Mutations in a minibinder against a bacterial OsmC family peroxiredoxin

The site on this OsmC family peroxiredoxin posed a mixed chemical problem. Much of it consisted of loops, where greasy side chains lay among acidic residues and exposed backbone groups. A binder covering such a surface must bury nonpolar groups without leaving the polar ones short of partners. The starting design was a helical minibinder of 71 residues.

Target sequence: MRDRSTTFRWHLRAVTRDARKTTVFARTHQFDAGAPLQFDIEDARISALEYALGGLVADIVGGLQALAKRRRVLVEQVEARIEAELDNALTHLGVVGEQGAPHLENVRVHVYAKSLEEEARVREIWEEMLRRSPLVSTLRRSVNLELRLNVTF

Starting binder sequence: SLDANMTPTERQIARLLRRAARSVVEHAANPKYTKEVQESIANVRDAFGEKNFPLFLLLLVEAYREWRRRQ

Co-folded model of the target and the binder:
Amino acid sequence: MRDRSTTFRWHLRAVTRDARKTTVFARTHQFDAGAPLQFDIEDARISALEYALGGLVADIVGGLQALAKRRRVLVEQVEARIEAELDNALTHLGVVGEQGAPHLENVRVHVYAKSLEEEARVREIWEEMLRRSPLVSTLRRSVNLELRLNVTF
Amino acid sequence: SLDANMTPTERQIARLLRRAARSVVEHAANPKYTKEVQESIANVRDAFGEKNFPLFLLLLVEAYREWRRRQ
Repeated sequence: MRDRSTTFRWHLRAVTRDARKTTVFARTHQFDAGAPLQFDIEDARISALEYALGGLVADIVGGLQALAKRRRVLVEQVEARIEAELDNALTHLGVVGEQGAPHLENVRVHVYAKSLEEEARVREIWEEMLRRSPLVSTLRRSVNLELRLNVTF
Repeated sequence: SLDANMTPTERQIARLLRRAARSVVEHAANPKYTKEVQESIANVRDAFGEKNFPLFLLLLVEAYREWRRRQ
């Protein structure tokens, strides 16, 4: 039986007047998104997919740094790269003859942590952060996540 | 060829556009699909941007020539 005493609900709102711009409101802040998927590297707006992937990267990078701070482990800089593969992208666009649901299949995050601490200590924090991450915990249910940490001086 | 000297990202775009072009051509001669064909082309233009659309047009010609040879 699920205990609801530790459940928290977030509220966001989104408004669009045309398909090229959606404004999302989170508390007193806002951001603009372009289309759900955009393949033009010169497009002026971040797509909804890219914001979602950015959220995952921010969760991992920020989570690592925050947990390191709580454990009094100094990590001077954390940087990450993310790659993601989406299947059936043309079905999202409604291209005639295309079938199958568009979905993320493979997501890879490579994290580089600069620290003078022992690598083993940083890796313990990394593993704990991955276990506690809300977005990692959520996305592992549905996509193949490859998460790697490199510790450097 | 169209693939020569492309970046990895440009190759991915070209692959998707080529697949879309083939699907459009497969359906373009059948009046049953005229609306879907028109919408597909418009959606490709919007999602890939104006700078990639000339490539899509070239790939439509390529796909048409391939389709015609199979007839």

All structures and binding effects described here were computed, and none was tested by experiment. Each round mutated the baseline, the best design up to that point, and was compared with it. Mutations always refer to the binder.

Round 1 introduced p.Glu10Tyr in the first helix, where the glutamate had no steady contact with the target. The predicted effect was positive, and the variant became the baseline. The tyrosine had no steady contact either, so the contacts did not explain the gain. Removing a negative charge may have suited this acidic site.

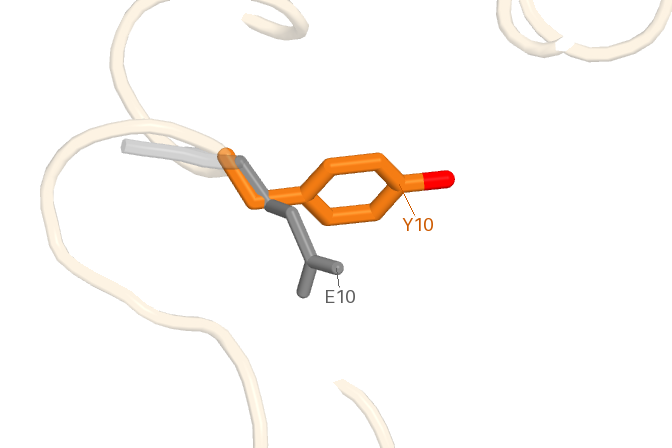
The p.Glu10Tyr mutation, with the old side chain in gray and the new one in orange; target residues, blue in the close-ups, are too distant to appear here. The close-ups each come from a single predicted structure, whose polar contacts are dashed; the description keeps to bonds found in a majority of the models.

Round 2 combined p.Ala20Arg/p.Ser40Gln/p.Asn43Phe. Ala20, in the first helix, lay against target Leu90 and Val95. In the second helix, Ser40 touched target Val95 and hydrogen-bonded to the backbone of target Gly94 and Val96, while Asn43 bonded to that of target Leu93. Computed binding went down sharply, and the variant could not be placed reliably on the target. Crowding and lost hydrogen bonds were plausible causes, but no single mutation could be blamed.

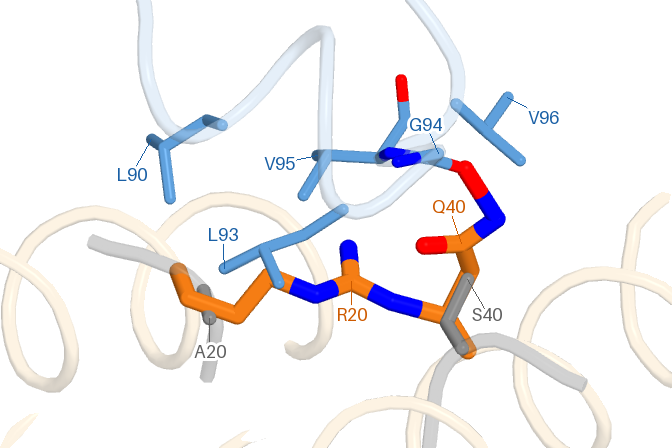
The p.Ser40Gln and p.Ala20Arg mutations beside target Leu90 and Leu93 to Val96.

In round 3, p.Ala47Ile replaced a second-helix alanine that touched target Phe39 and Leu93 and shared a backbone hydrogen bond with the former. Predicted binding was much weaker. The isoleucine kept those interactions, and others appeared, including a salt bridge from binder Asp46 to target Arg20. The contacts therefore did not account for the loss, although a branched side chain may have strained a close fit.

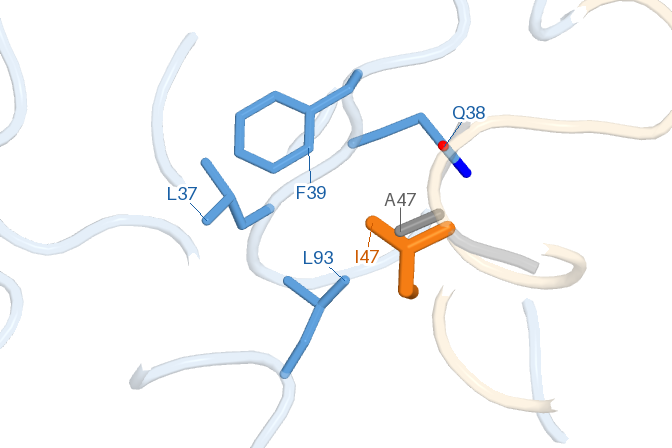
The p.Ala47Ile mutation with target Leu37, Gln38, Phe39 and Leu93.

Round 4 tested p.Ala20Trp/p.His27Met/p.Ser40Val. Alongside the alanine and serine that flanked target Val95, it changed a first-helix histidine resting on target Val96. The set was predicted to impair binding severely, and no dependable complex emerged. Tryptophan may have been too large, and valine lacked the serine's hydroxyl, but their effects were not separated.

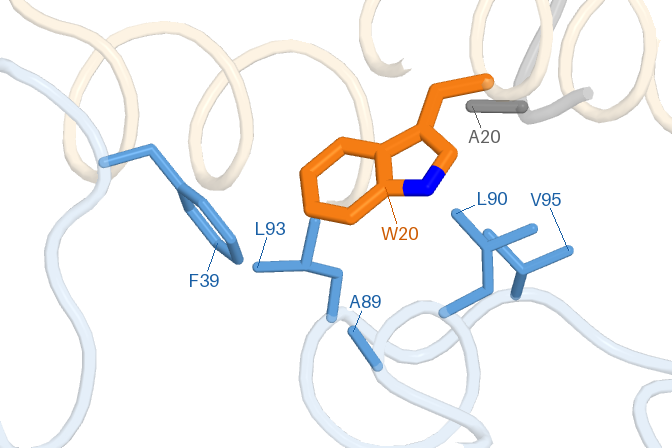
The p.Ala20Trp mutation with target Phe39, Ala89, Leu90, Leu93 and Val95.

Round 5 applied p.Arg19Ile/p.Ala20Phe/p.Ser23Ala to the first helix. Arg19 touched target Leu90 and formed a salt bridge with target Glu98, Ala20 met target Leu90 and Val95, and Ser23 hydrogen-bonded to the backbone of target Val96. The predicted effect was strongly negative. Ile19 retained only target Leu90, Phe20 retained only target Val95, and Ala23 merely grazed the loop. The added nonpolar surface apparently did not make up for the lost polar interactions.

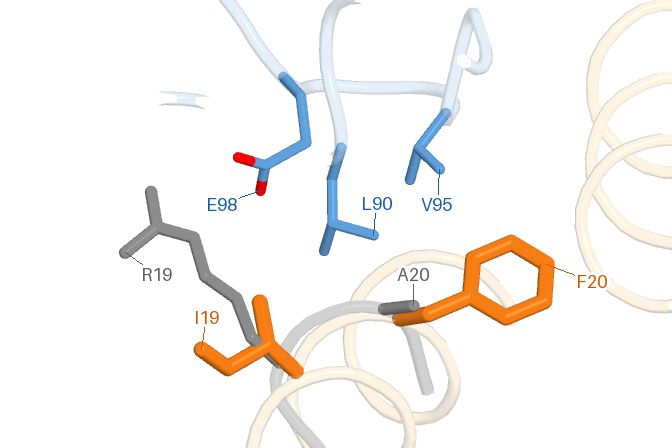
The p.Arg19Ile and p.Ala20Phe mutations with target Leu90, Val95 and Glu98.

In round 6, p.Asp46Leu changed a second-helix residue that only brushed target Gln38. Computed binding stayed about level, and the baseline was kept. The leucine made similarly faint contact with target Arg20, suggesting that this side chain contributed little in either form.

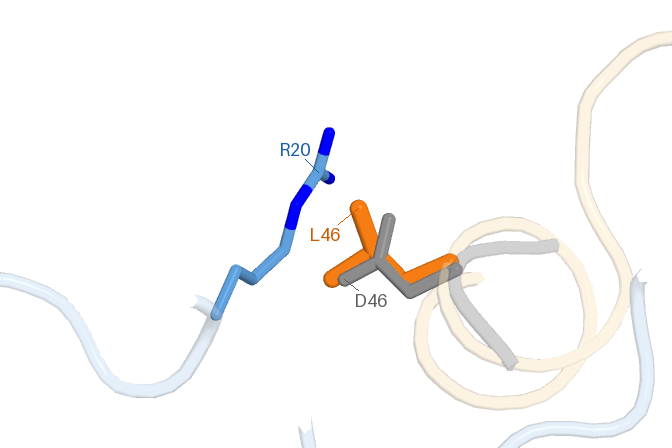
The p.Asp46Leu mutation near target Arg20.

Round 7 brought together p.Arg19Gln/p.Ser23Tyr/p.Tyr33Ile. These affected the salt bridge to target Glu98, the hydrogen bond to the backbone of target Val96, and a loop tyrosine lying against that valine. Predicted binding was far weaker. Tyr23 spread over target Leu90 and Val95 to Glu98, hydrogen-bonding to the glutamate. However, Gln19 kept only target Leu90, and both Ile33 and binder Glu36 lost touch with target Val96. The tyrosine's broad contact seemingly could not replace the original arrangement.

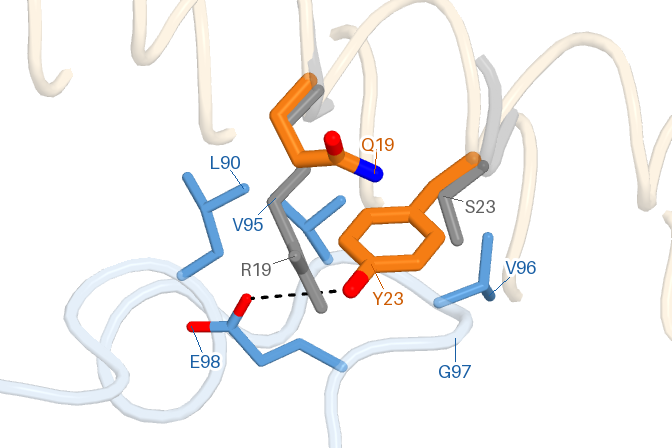
The p.Ser23Tyr and p.Arg19Gln mutations with target Leu90 and Val95 to Glu98.

The mutations in round 8 were p.Ile13Ala/p.His27Val/p.Phe48Lys. Ile13 in the first helix grazed target Phe39, Phe48 in the second lay against it, and His27 met target Val96. Computed binding went down steeply, and the binder's position became uncertain. A charge beside the target's aromatic ring may have been costly, though the other mutations could also have contributed.

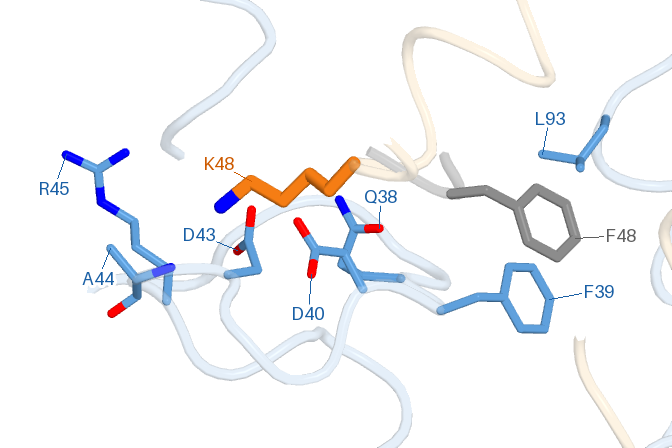
The p.Phe48Lys mutation, with the variant laid onto the earlier design's pose, near target Gln38, Phe39, Asp40 and Leu93.

Round 9 examined p.Arg19Asn/p.Ser40Lys/p.Asn43Leu, replacing the partner of target Glu98 and the residues bonded to the backbone of target Leu93, Gly94 and Val96. The predicted effect was negative and large, with no trustworthy binding geometry. Disturbing several polar anchors together was the likely cause.

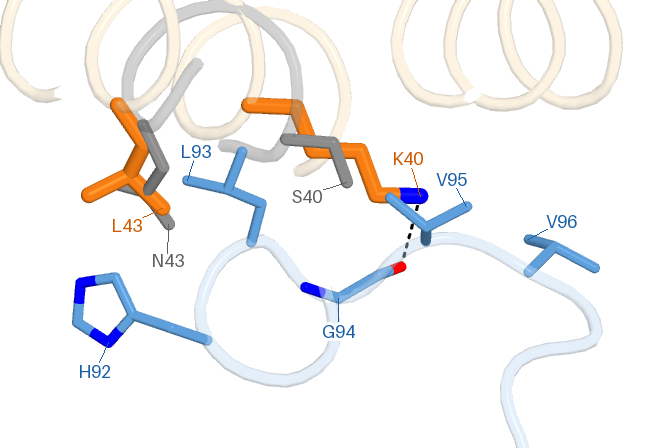
The p.Ser40Lys and p.Asn43Leu mutations along target His92 to Val96.

Round 10 made p.Ala14Glu/p.Ser40Thr/p.Leu57Arg. Ala14 in the first helix and Leu57 in the third had no steady target contact, whereas Ser40 held the target's Gly94 to Val96 stretch. Predicted binding was essentially unchanged, and the baseline stood. Glu14 and Arg57 stayed clear of the target, while binder Leu16 took over from Ala20 against target Leu90. Thr40 reproduced the serine's interactions, probably because it also offered a hydroxyl on a short side chain.

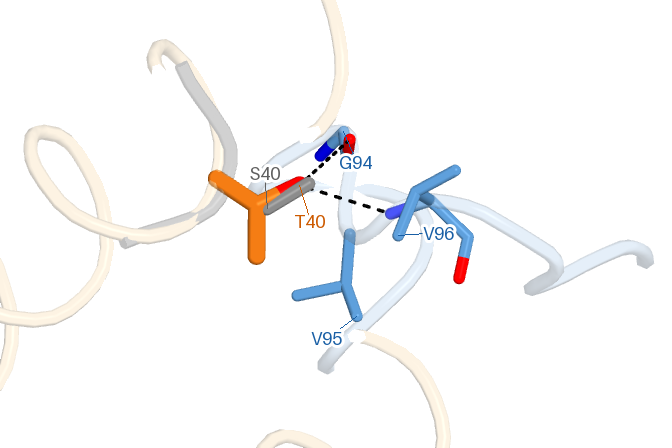
The p.Ser40Thr mutation with target Gly94, Val95 and Val96.

In round 11, p.His27Lys replaced the histidine beside target Val96. The predicted effect was neutral, and the mutation was not retained. Lysine kept the contact, presumably through its hydrocarbon stem, while binder Ser23 switched its hydrogen bond from target Val96 to Glu98.

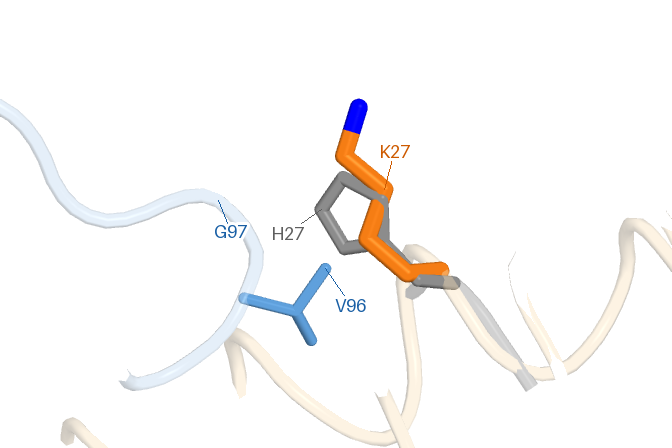
The p.His27Lys mutation with target Val96 and Gly97.

Round 12 introduced p.Arg19Leu/p.Ala20Gln/p.Ser23Asn at the first-helix positions facing target Leu90, Val95, Val96 and Glu98. Together they were predicted to impair binding greatly, and the complex could not be modeled with confidence. Leucine could not form the salt bridge, and the larger amides may have crowded the target loop.

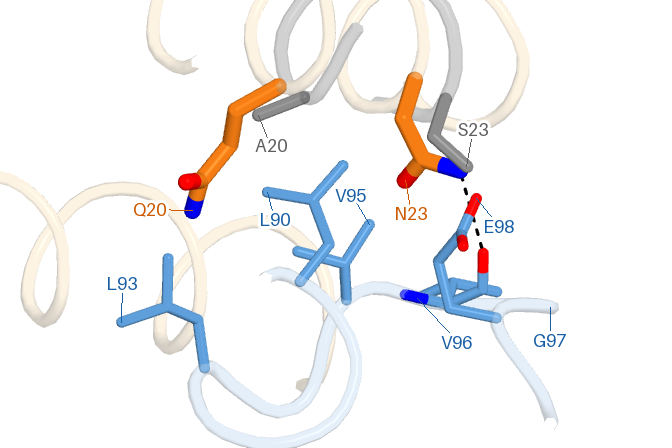
The p.Ser23Asn and p.Ala20Gln mutations with target Leu90, Leu93 and Val95 to Glu98.

Round 13 tested p.Ser40Glu alone, removing the hydroxyl that bonded to the backbone of target Gly94 and Val96. Computed binding went down by a wide margin, leaving no credible bound arrangement. Glutamate is longer, charged and normally unable to donate a side-chain hydrogen bond. Given the tolerance of threonine, the position appeared to need a compact hydroxyl-bearing residue.

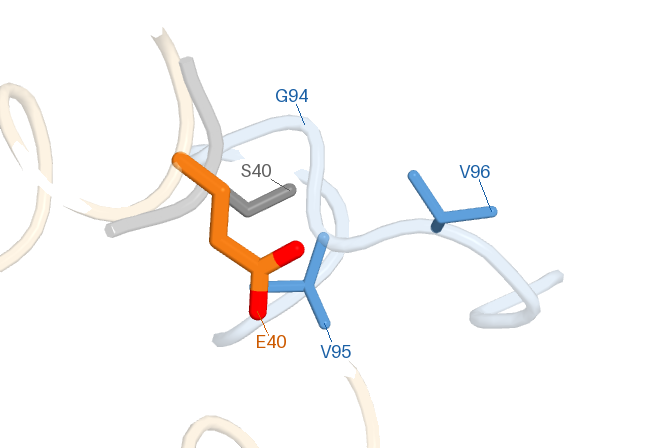
The p.Ser40Glu mutation beside target Gly94, Val95 and Val96.

In round 14, p.Arg19Lys exchanged the residue that touched target Leu90 and paired with target Glu98. Computed binding hardly moved, so arginine remained in the baseline. Lysine preserved both interactions, and binder Ser23 again shifted to target Glu98. A long, positively charged side chain seemed sufficient here.

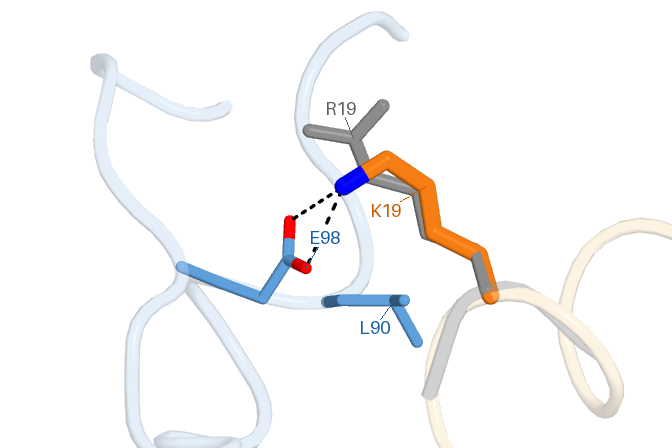
The p.Arg19Lys mutation with target Leu90 and Glu98.

Round 15 combined p.Ala20Ile/p.His27Met/p.Tyr33Phe. The alanine sat against target Leu90 and Val95, and the histidine and tyrosine against target Val96. Predicted binding was much weaker, and the binder found no well-defined placement. All the replacements were nonpolar, so matching the greasy character of these target residues was apparently not enough.

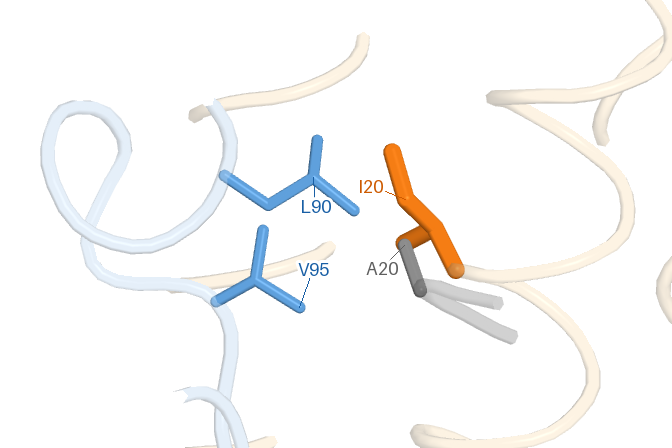
The p.Ala20Ile mutation with target Leu90 and Val95.

Round 16 made p.Phe48Val, replacing the second-helix ring that lay against target Phe39. The mutation was predicted to improve binding and entered the baseline. Valine still touched target Phe39, while binder Ile13 gained contact with target Phe39 and Ile41, and binder Leu16 with target Leu90. Binder Ser40 lost its contact with target Val95, and binder Ala47 its backbone bond to target Phe39. The smaller side chain may have let the first helix settle closer.

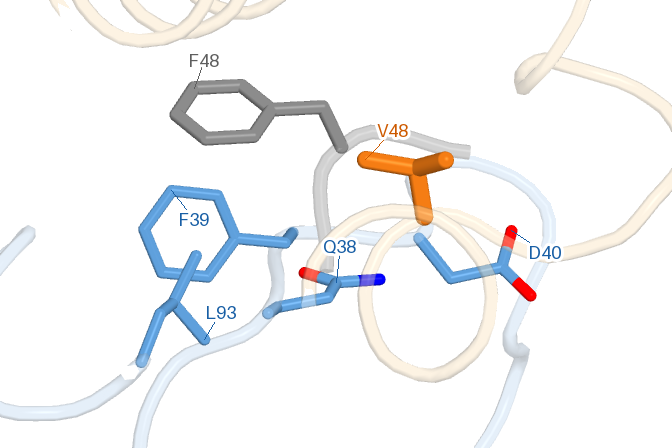
The p.Phe48Val mutation with target Gln38, Phe39, Asp40 and Leu93.

Round 17 tested p.Ala20Gln by itself, at the alanine next to target Leu90 and Val95. The predicted effect was strongly negative, and no reliable complex was obtained. Every larger residue tried here, polar or not, had belonged to a much poorer variant. Only glutamine was isolated, but lack of room was the simplest shared explanation.

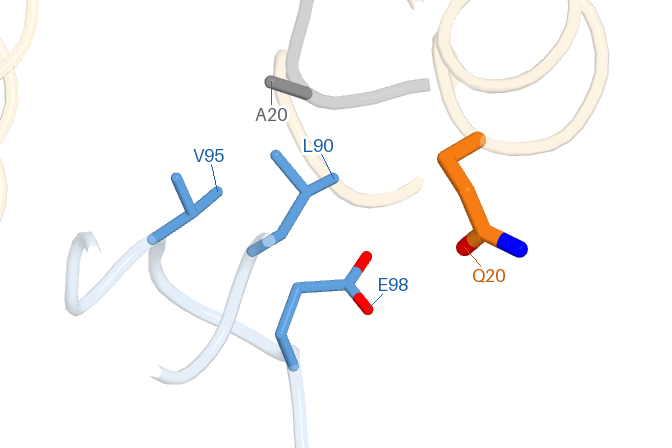
The p.Ala20Gln mutation, with the variant laid onto the earlier design's pose, near target Leu90, Val95 and Glu98.

Round 18 applied p.Met6Arg/p.Thr9Glu/p.Glu36Gln. Met6, in a loop, had no steady target contact, Thr9 in the first helix skimmed target Ile41, and Glu36 in the second touched target Val96. Computed binding went up, and all three were adopted. Arg6 and Glu9 made no lasting contact, and Gln36 stayed against target Val96. Binder Ile13 lost target Ile41, and binder Val48 lost target Phe39. The contacts did not explain the gain, and no mutation could be credited alone, although the more positive net charge may have helped.

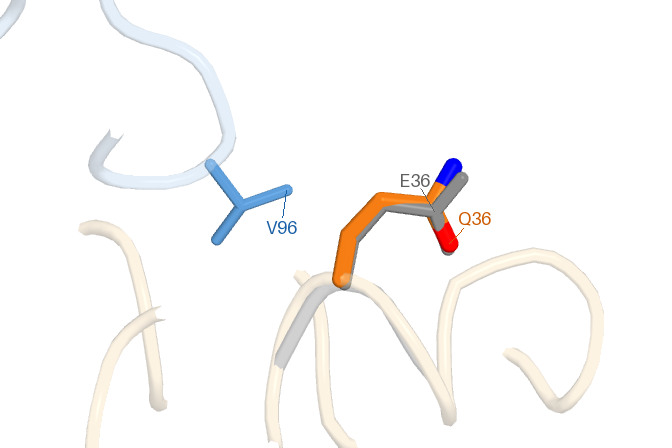
The p.Glu36Gln mutation beside target Val96.

The best design was this last baseline, carrying p.Met6Arg/p.Thr9Glu/p.Glu10Tyr/p.Glu36Gln/p.Phe48Val. Its predicted binding was far stronger than that of the starting design, and its interface was modeled with confidence.

Final binder sequence: SLDANRTPEYRQIARLLRRAARSVVEHAANPKYTKQVQESIANVRDAVGEKNFPLFLLLLVEAYREWRRRQ

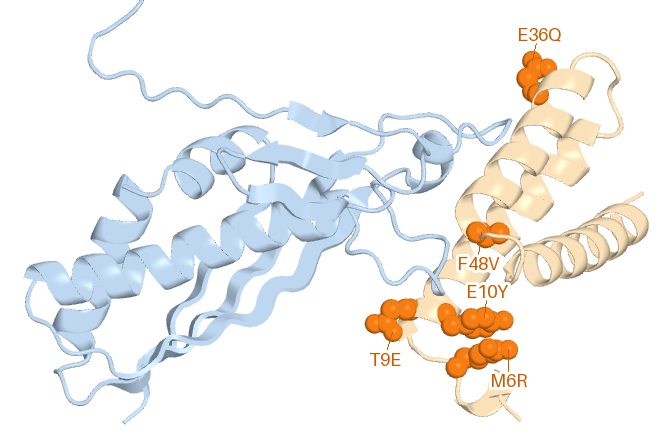
The final complex, with the target in pale blue, the binder in pale orange and the side chains that differ from the start as orange spheres.

Overall, the predictions favored a close fit to the target's Leu90 to Glu98 segment. This called for alanine at binder position 20, serine or threonine at 40, and arginine or lysine at 19 to pair with target Glu98. Binder Ser23 and Asn43 supplied further hydrogen bonds to the target backbone, though neither was mutated alone. Target Val96 accepted histidine or lysine at binder position 27 and was also covered by binder Gln36.

Around target Phe39 and Ile41, the predictions favored nonpolar cover from binder Tyr10, Ile13, Leu16 and Ala47, with valine preferred to phenylalanine at 48. They disfavored enlarging the binder's Ala20 or Ala47, placing a long charged residue at 40, and combinations that gave up the salt bridge or the hydrogen bonds to the target backbone.